Researcher: The surface in question is a run of loops and helical segments on a 4Fe-4S dicluster domain-containing protein from a Deltaproteobacteria bacterium. The binder is a nanobody, numbered sequentially along its chain.

Target: MMDKALVINPEKCTGCHSCEMVCSLHHDGECSLILSRIGIMKTGGGGSRENIPMVCQQCRDPLCAEACVMGAISRNEETGALIVNEDLCIGCKTCVIACPLGGVLYHAMKAYAMKCDLCDGDPQCVKSCVYGALEYLPMDEWGRRKRLKGAENLVRLFDVLYR

Starting binder: QVQLQESGGGLVQSGGSLRLSCAASRNDLTFVAMGWYRQAPGNQRELVASIKDNGKTYYVDSVKGRFTISRDIAENTVYLQMNSLNPEDTAVYYCKGALYERGRNKGYWGKGTQVTVSS

Modeller: Every structure and binding outcome here is computed, not measured. The starting binder has no reliable pose, so its contacts are unknown.

Researcher: How does Val32Leu/Lys52Asn/Tyr58Thr, in CDR1 and CDR2, rank against the start?

Modeller: Below it in predicted binding. The pose stays uncertain, so no contact explains why.

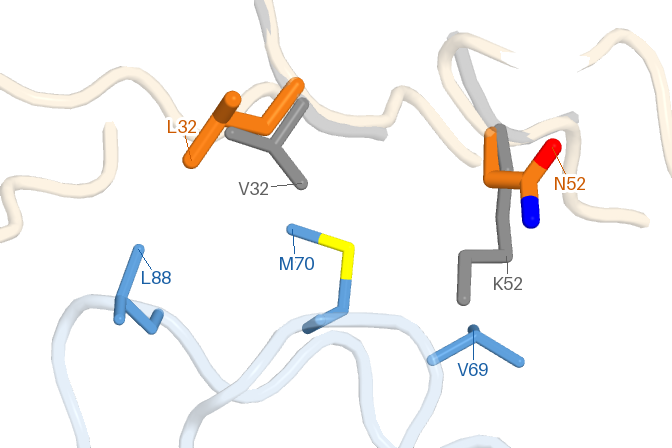
Lys52Asn and Val32Leu near target Val69, Met70 and Leu88, with old side chains gray, new ones orange and target residues blue. Each close-up shows one of several predicted models, with close polar atoms joined by dashes; some don't hold up in repeat predictions, and the text doesn't count them.

Researcher: Can I order Lys52Leu/Tyr58Asn/Asn105Tyr, spanning CDR2 and CDR3, without losing binding?

Modeller: No, predicted binding drops, again without a dependable pose.

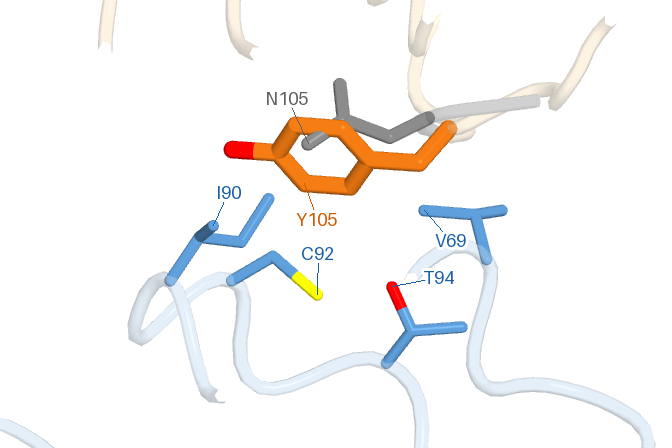
Asn105Tyr with target Val69, Ile90, Cys92 and Thr94.

Researcher: How do you rate Ala33Leu/Asn105Thr, in CDR1 and CDR3?

Modeller: Negative for predicted affinity. The binder's placement remains unresolved.

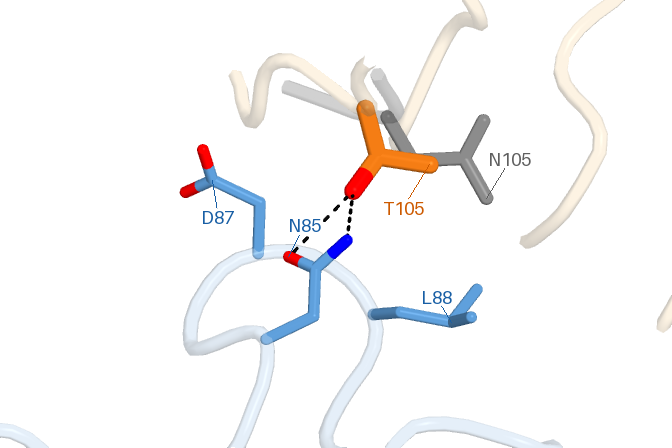
Asn105Thr with target Asn85, Asp87 and Leu88.

Researcher: Does Lys52Tyr/Tyr100Leu, in CDR2 and CDR3, gain or lose affinity?

Modeller: It is predicted to lose, with no trustworthy contacts to interpret.

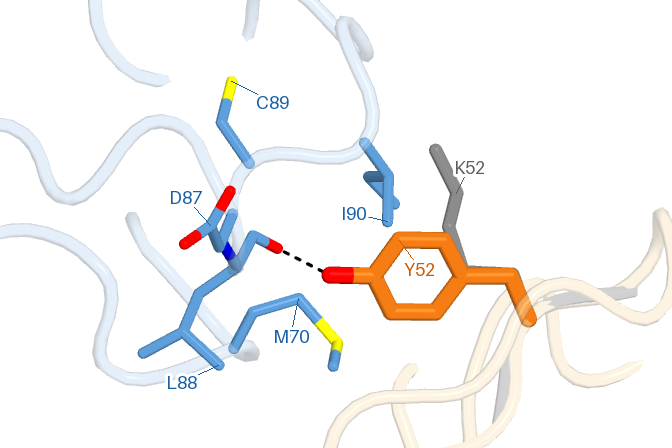
Lys52Tyr with target Met70, Leu88 and Ile90.

Researcher: Should Ser50Ala/Ala98Val, in the same two loops, improve binding?

Modeller: Yes, a large improvement is expected, and this becomes the running best. A defined pose emerges, with Ala50 against target Met70 and Val98 against target Leu88. Hydrophobic packing plausibly anchors it, though neither mutation is tested alone.

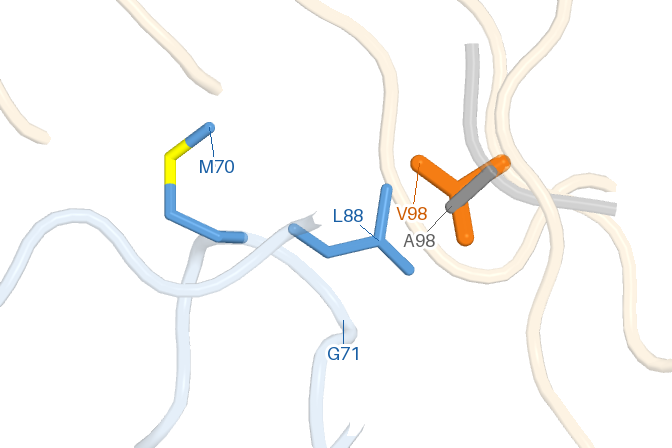
Ala98Val with target Met70, Gly71 and Leu88.

Researcher: How does Arg104Leu/Asn105Ile affect recognition? In CDR3, Arg104 hydrogen-bonds to target Asn85. Asn105 bonds to the target's Gly71 backbone, and through its own backbone to Ser74 and Asn85.

Modeller: Predicted recognition suffers badly, and the pose becomes uncertain. Losing two hydrogen-bonding side chains may be why.

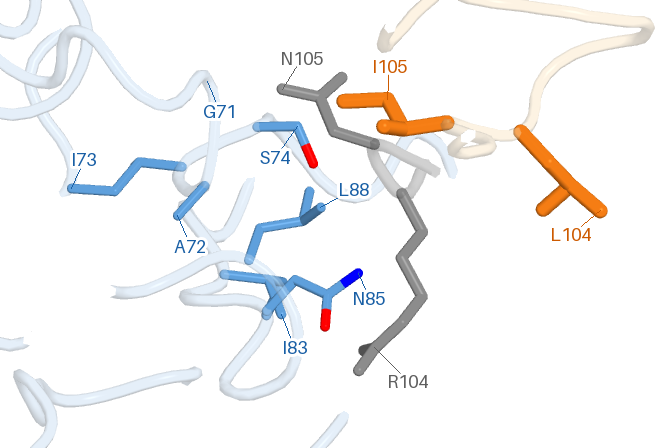
Arg104Leu/Asn105Ile with target Gly71, Ser74 and Asn85.

Researcher: Where does Ala33Tyr/Tyr100Leu/Gly107Pro rank? Ala33 grazes target Val69 through Gly71, Tyr100 hydrogen-bonds to target Glu77 and the Arg75 backbone, and Gly107 brushes target Leu88.

Modeller: Far below the running best, with no settled pose predicted. Crowding by tyrosine, lost hydrogen bonds or proline's constraint on CDR3 could each contribute.

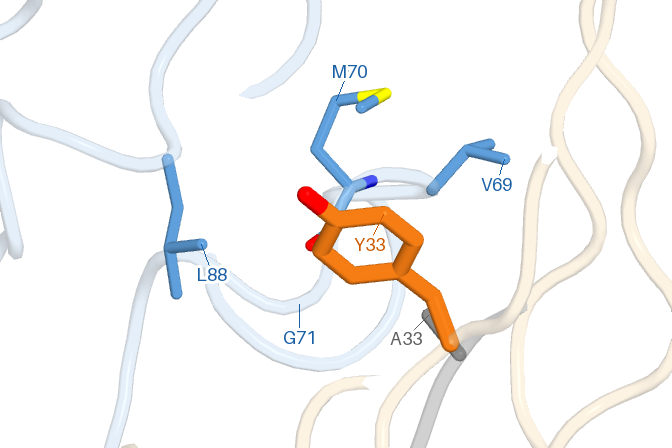
Ala33Tyr with target Val69, Met70 and Gly71.

Researcher: Is Lys96Arg/Arg104Tyr safe to order? In CDR3, Lys96 only just reaches target Asp87 and Leu88, while Arg104 bonds to target Asn85.

Modeller: Yes, binding is expected to improve, so both carry forward. Arg96 forms a salt bridge and a hydrogen bond with Asp87 and rests on Leu88, while binder Lys52 gains a bond to the target's Cys68 backbone. Tyr104 merely skims target Ser74 and Asn85. Arginine's broad charged tip may outweigh the bond lost at 104.

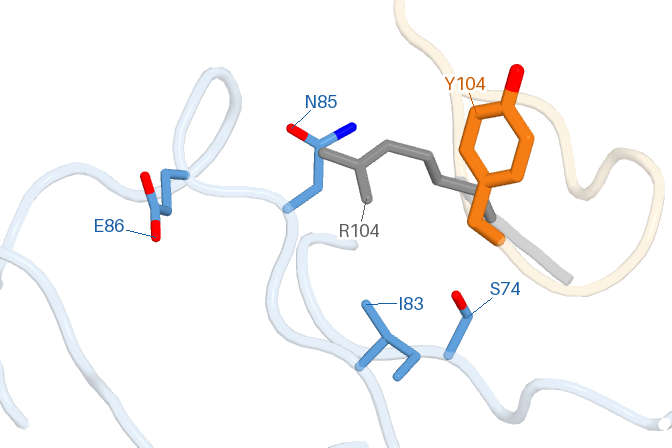
Arg104Tyr with target Ser74, Ile83 and Asn85.

Researcher: What is your rating for Ala50Gln/Gly103Thr? Ala50 sits against target Met70, and Gly103 lightly touches the target loop from Ser74 to Glu77.

Modeller: Strongly negative for computed affinity, and the pose is no longer reliable. Either site may lack room for the larger side chain.

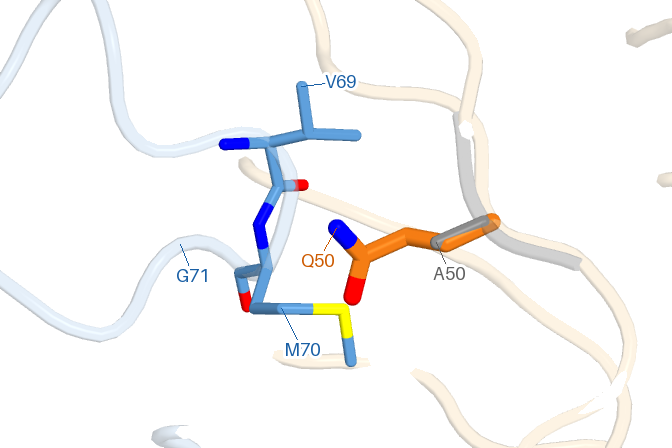
Ala50Gln with target Val69, Met70 and Gly71.

Researcher: Does affinity rise or fall with Arg96Lys/Tyr104Lys/Asn105Val? Arg96 pairs with target Asp87, Tyr104 makes marginal contact, and Asn105 bonds to target Gly71.

Modeller: Predicted affinity falls sharply, leaving no clear pose. Lysine may replace arginine poorly, and valine cannot supply asparagine's side-chain bond.

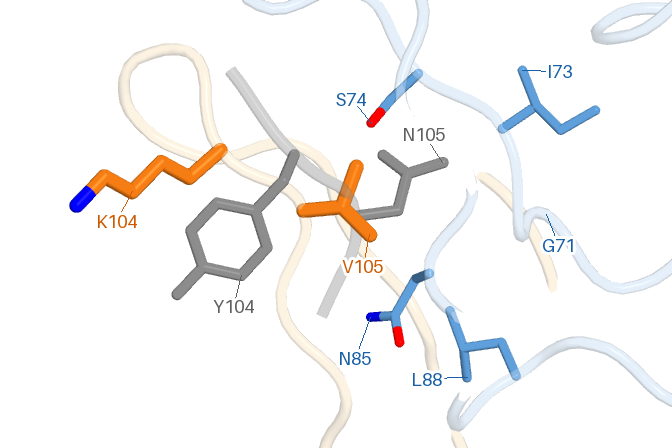
Tyr104Lys and Asn105Val with target Gly71, Ser74 and Asn85.

Researcher: Would Ala50Ser/Asn54Ser/Tyr100His help? Ala50 touches target Met70, Asn54 bonds to the target's Glu66 backbone, and Tyr100 bonds to target Arg75 and Glu77.

Modeller: Yes, improvement is expected, making this the running best. Ser50 keeps the Met70 contact and bonds to the target's Val69 backbone. Ser54 has no steady partner, but binder Lys52 picks up the Glu66 backbone. His100 bonds to Glu77, as does the binder's Gly103 backbone. The new bonds may compensate for those lost. Since serine is the starting residue at 50, the earlier jump may owe more to Val98.

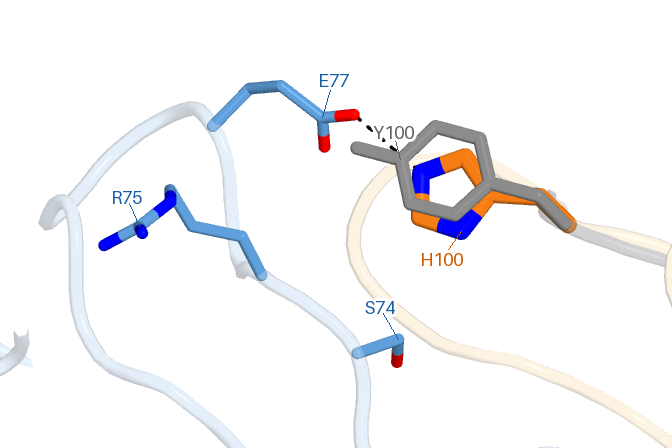
Tyr100His with target Ser74, Arg75 and Glu77.

Researcher: What happens to recognition with Asn105Pro/Gly107Ala? Asn105 bonds to target Gly71, Ser74 and Asn85, and Gly107 grazes target Leu88.

Modeller: Modelled recognition suffers. Pro105 packs against the target but keeps only the Asn85 bond, probably because proline has no hydrogen to donate. Ala107 still just grazes Leu88, and binder Lys52 loses its bonds to the target backbone.

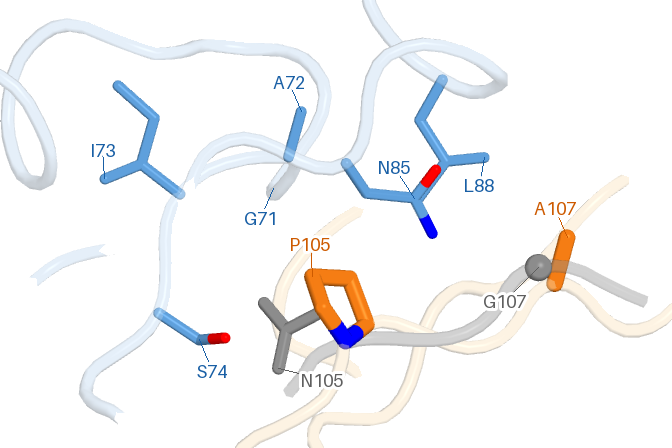
Asn105Pro/Gly107Ala with target Gly71, Ser74, Asn85 and Leu88.

Researcher: How does His100Glu/Gly103Trp compare? His100 bonds to target Glu77, and Gly103's backbone to target Asn76 and Glu77.

Modeller: It is predicted far below the running best, without a credible pose. Glutamate may repel Glu77, and tryptophan may crowd the loop.

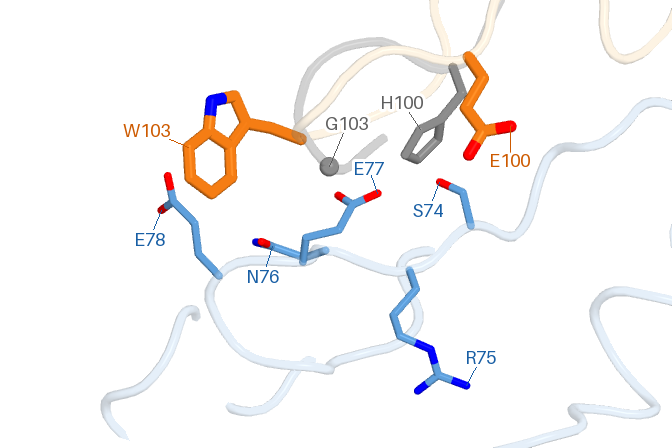
His100Glu/Gly103Trp with target Asn76, Glu77 and Glu78.

Researcher: Could I order Val98Ala/Tyr104Arg/Gly107Ala and keep binding? Val98 rests on target Leu88, while Tyr104 and Gly107 make only glancing contacts.

Modeller: No, a large drop is predicted. Ala98 and Ala107 both meet Leu88 and Arg104 meets target Asn85, but binder Lys52 loses its bonds to the target backbone. A smaller residue at 98 might seat the binder differently, though the contacts don't single out a cause.

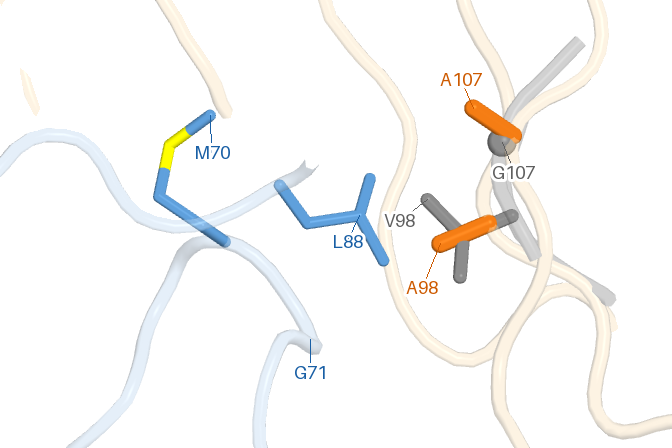
Val98Ala and Gly107Ala with target Met70, Gly71 and Leu88.

Researcher: Is Tyr58Trp/Asn105His positive, negative or null? Tyr58 lies against target Val69 and Ile90, and Asn105 bonds to target Gly71, Ser74 and Asn85.

Modeller: Most likely null for predicted affinity, so the running best stands. Both replacements preserve those contacts, apparently by offering similar chemistry, although binder Gly103 loses its bond to target Glu77.

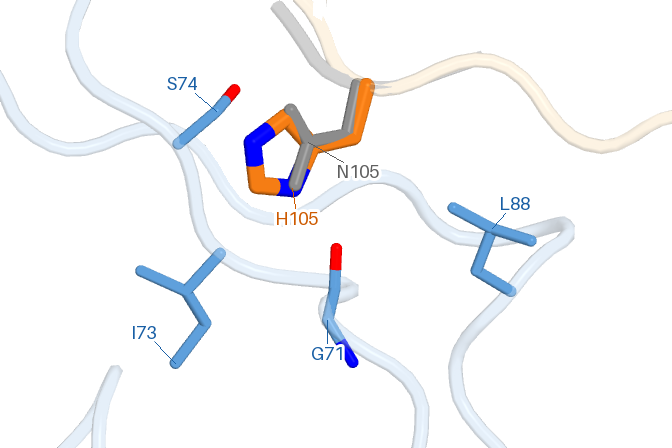
Asn105His with target Gly71, Ile73 and Ser74.

Researcher: Does Tyr58Asn/His100Lys gain affinity or lose it? Tyr58 covers target Val69 and Ile90, and His100 bonds to target Glu77.

Modeller: It loses heavily in the prediction, and its placement is uncertain. Asparagine probably covers that hydrophobic patch poorly, and lysine may not reproduce histidine's geometry despite its suitable charge.

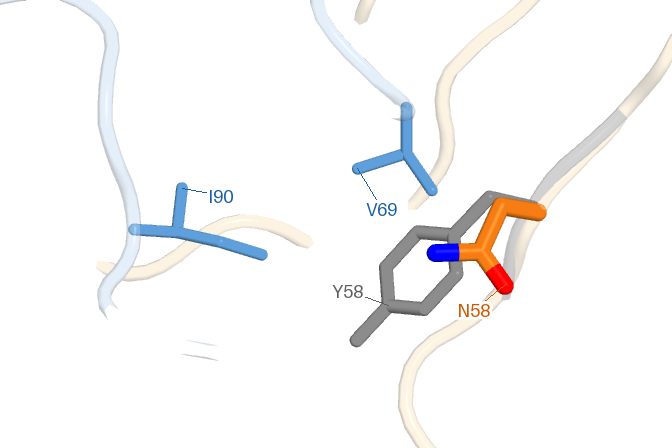
Tyr58Asn with target Val69 and Ile90.

Researcher: Should we expect improvement from Gly103Ala/Tyr104His? Gly103's backbone bonds to target Asn76 and Glu77, and Tyr104 skims target Ser74, Arg75 and Asn85.

Modeller: Yes, predicted binding improves, and both are kept. Ala103 gives up those bonds, but His104 packs against target Ile83 and Asn85. Binder Arg102 also gains a backbone bond with Glu77 and a salt bridge with target Glu78, suggesting that CDR3 settles into a better fit.

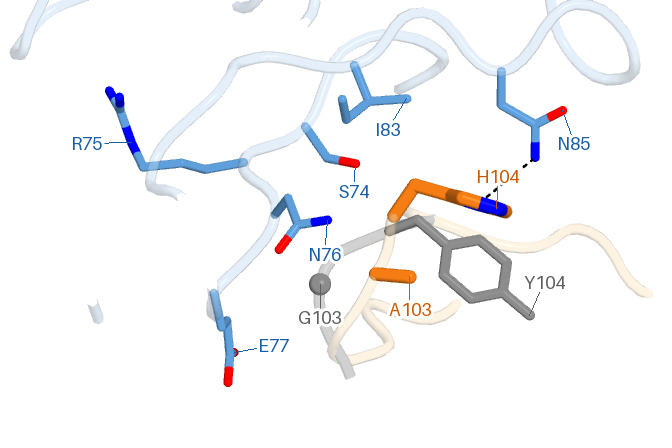
Gly103Ala/Tyr104His with target Asn76, Glu77, Ile83 and Asn85.

Researcher: Which design is best overall?

Modeller: The one carrying Asn54Ser/Lys96Arg/Ala98Val/Tyr100His/Gly103Ala/Arg104His, predicted to bind far better than the start, with a confident interface.

Its sequence: QVQLQESGGGLVQSGGSLRLSCAASRNDLTFVAMGWYRQAPGNQRELVASIKDSGKTYYVDSVKGRFTISRDIAENTVYLQMNSLNPEDTAVYYCRGVLHERAHNKGYWGKGTQVTVSS

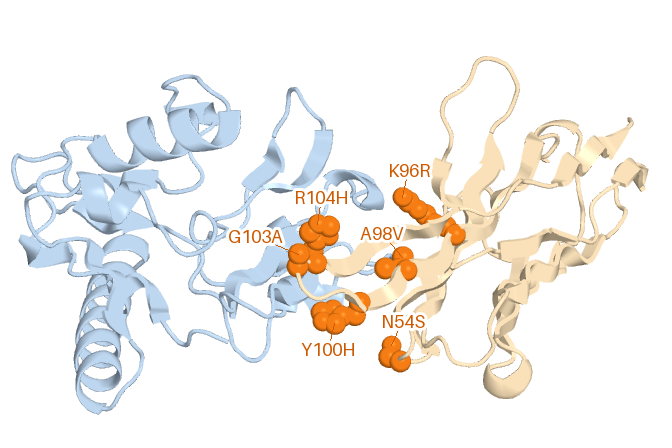
The final complex, with the target pale blue, the binder pale orange and side chains that differ from the start as orange spheres.

Researcher: What does this target want from a binder?

Modeller: The mutations come in groups, so individual preferences are inferred. The predictions favor covering the target's hydrophobic residues: small binder side chains at 33 and 50 on Met70, framework Leu47 on Met70 and Ile90, an aromatic at 58 over Val69 and Ile90, and valine at 98 on Leu88.

Around that patch, they favor hydrogen-bond donors for the target backbone: Lys52 for Ala65, Glu66 and Cys68, Ser50 for Val69, and asparagine or histidine at 105 for Gly71. The target's acids take complementary partners, with Arg96 at Asp87, His100 at Glu77, and Arg102 at Glu77 and Glu78. A small residue at 103 with histidine at 104 suits the surface around target Ile83.

They disfavor designs that add bulk at 33, 50 or 103, shrink 58 or 98, put leucine, glutamate or lysine at 100, or place an aliphatic residue or proline at 105.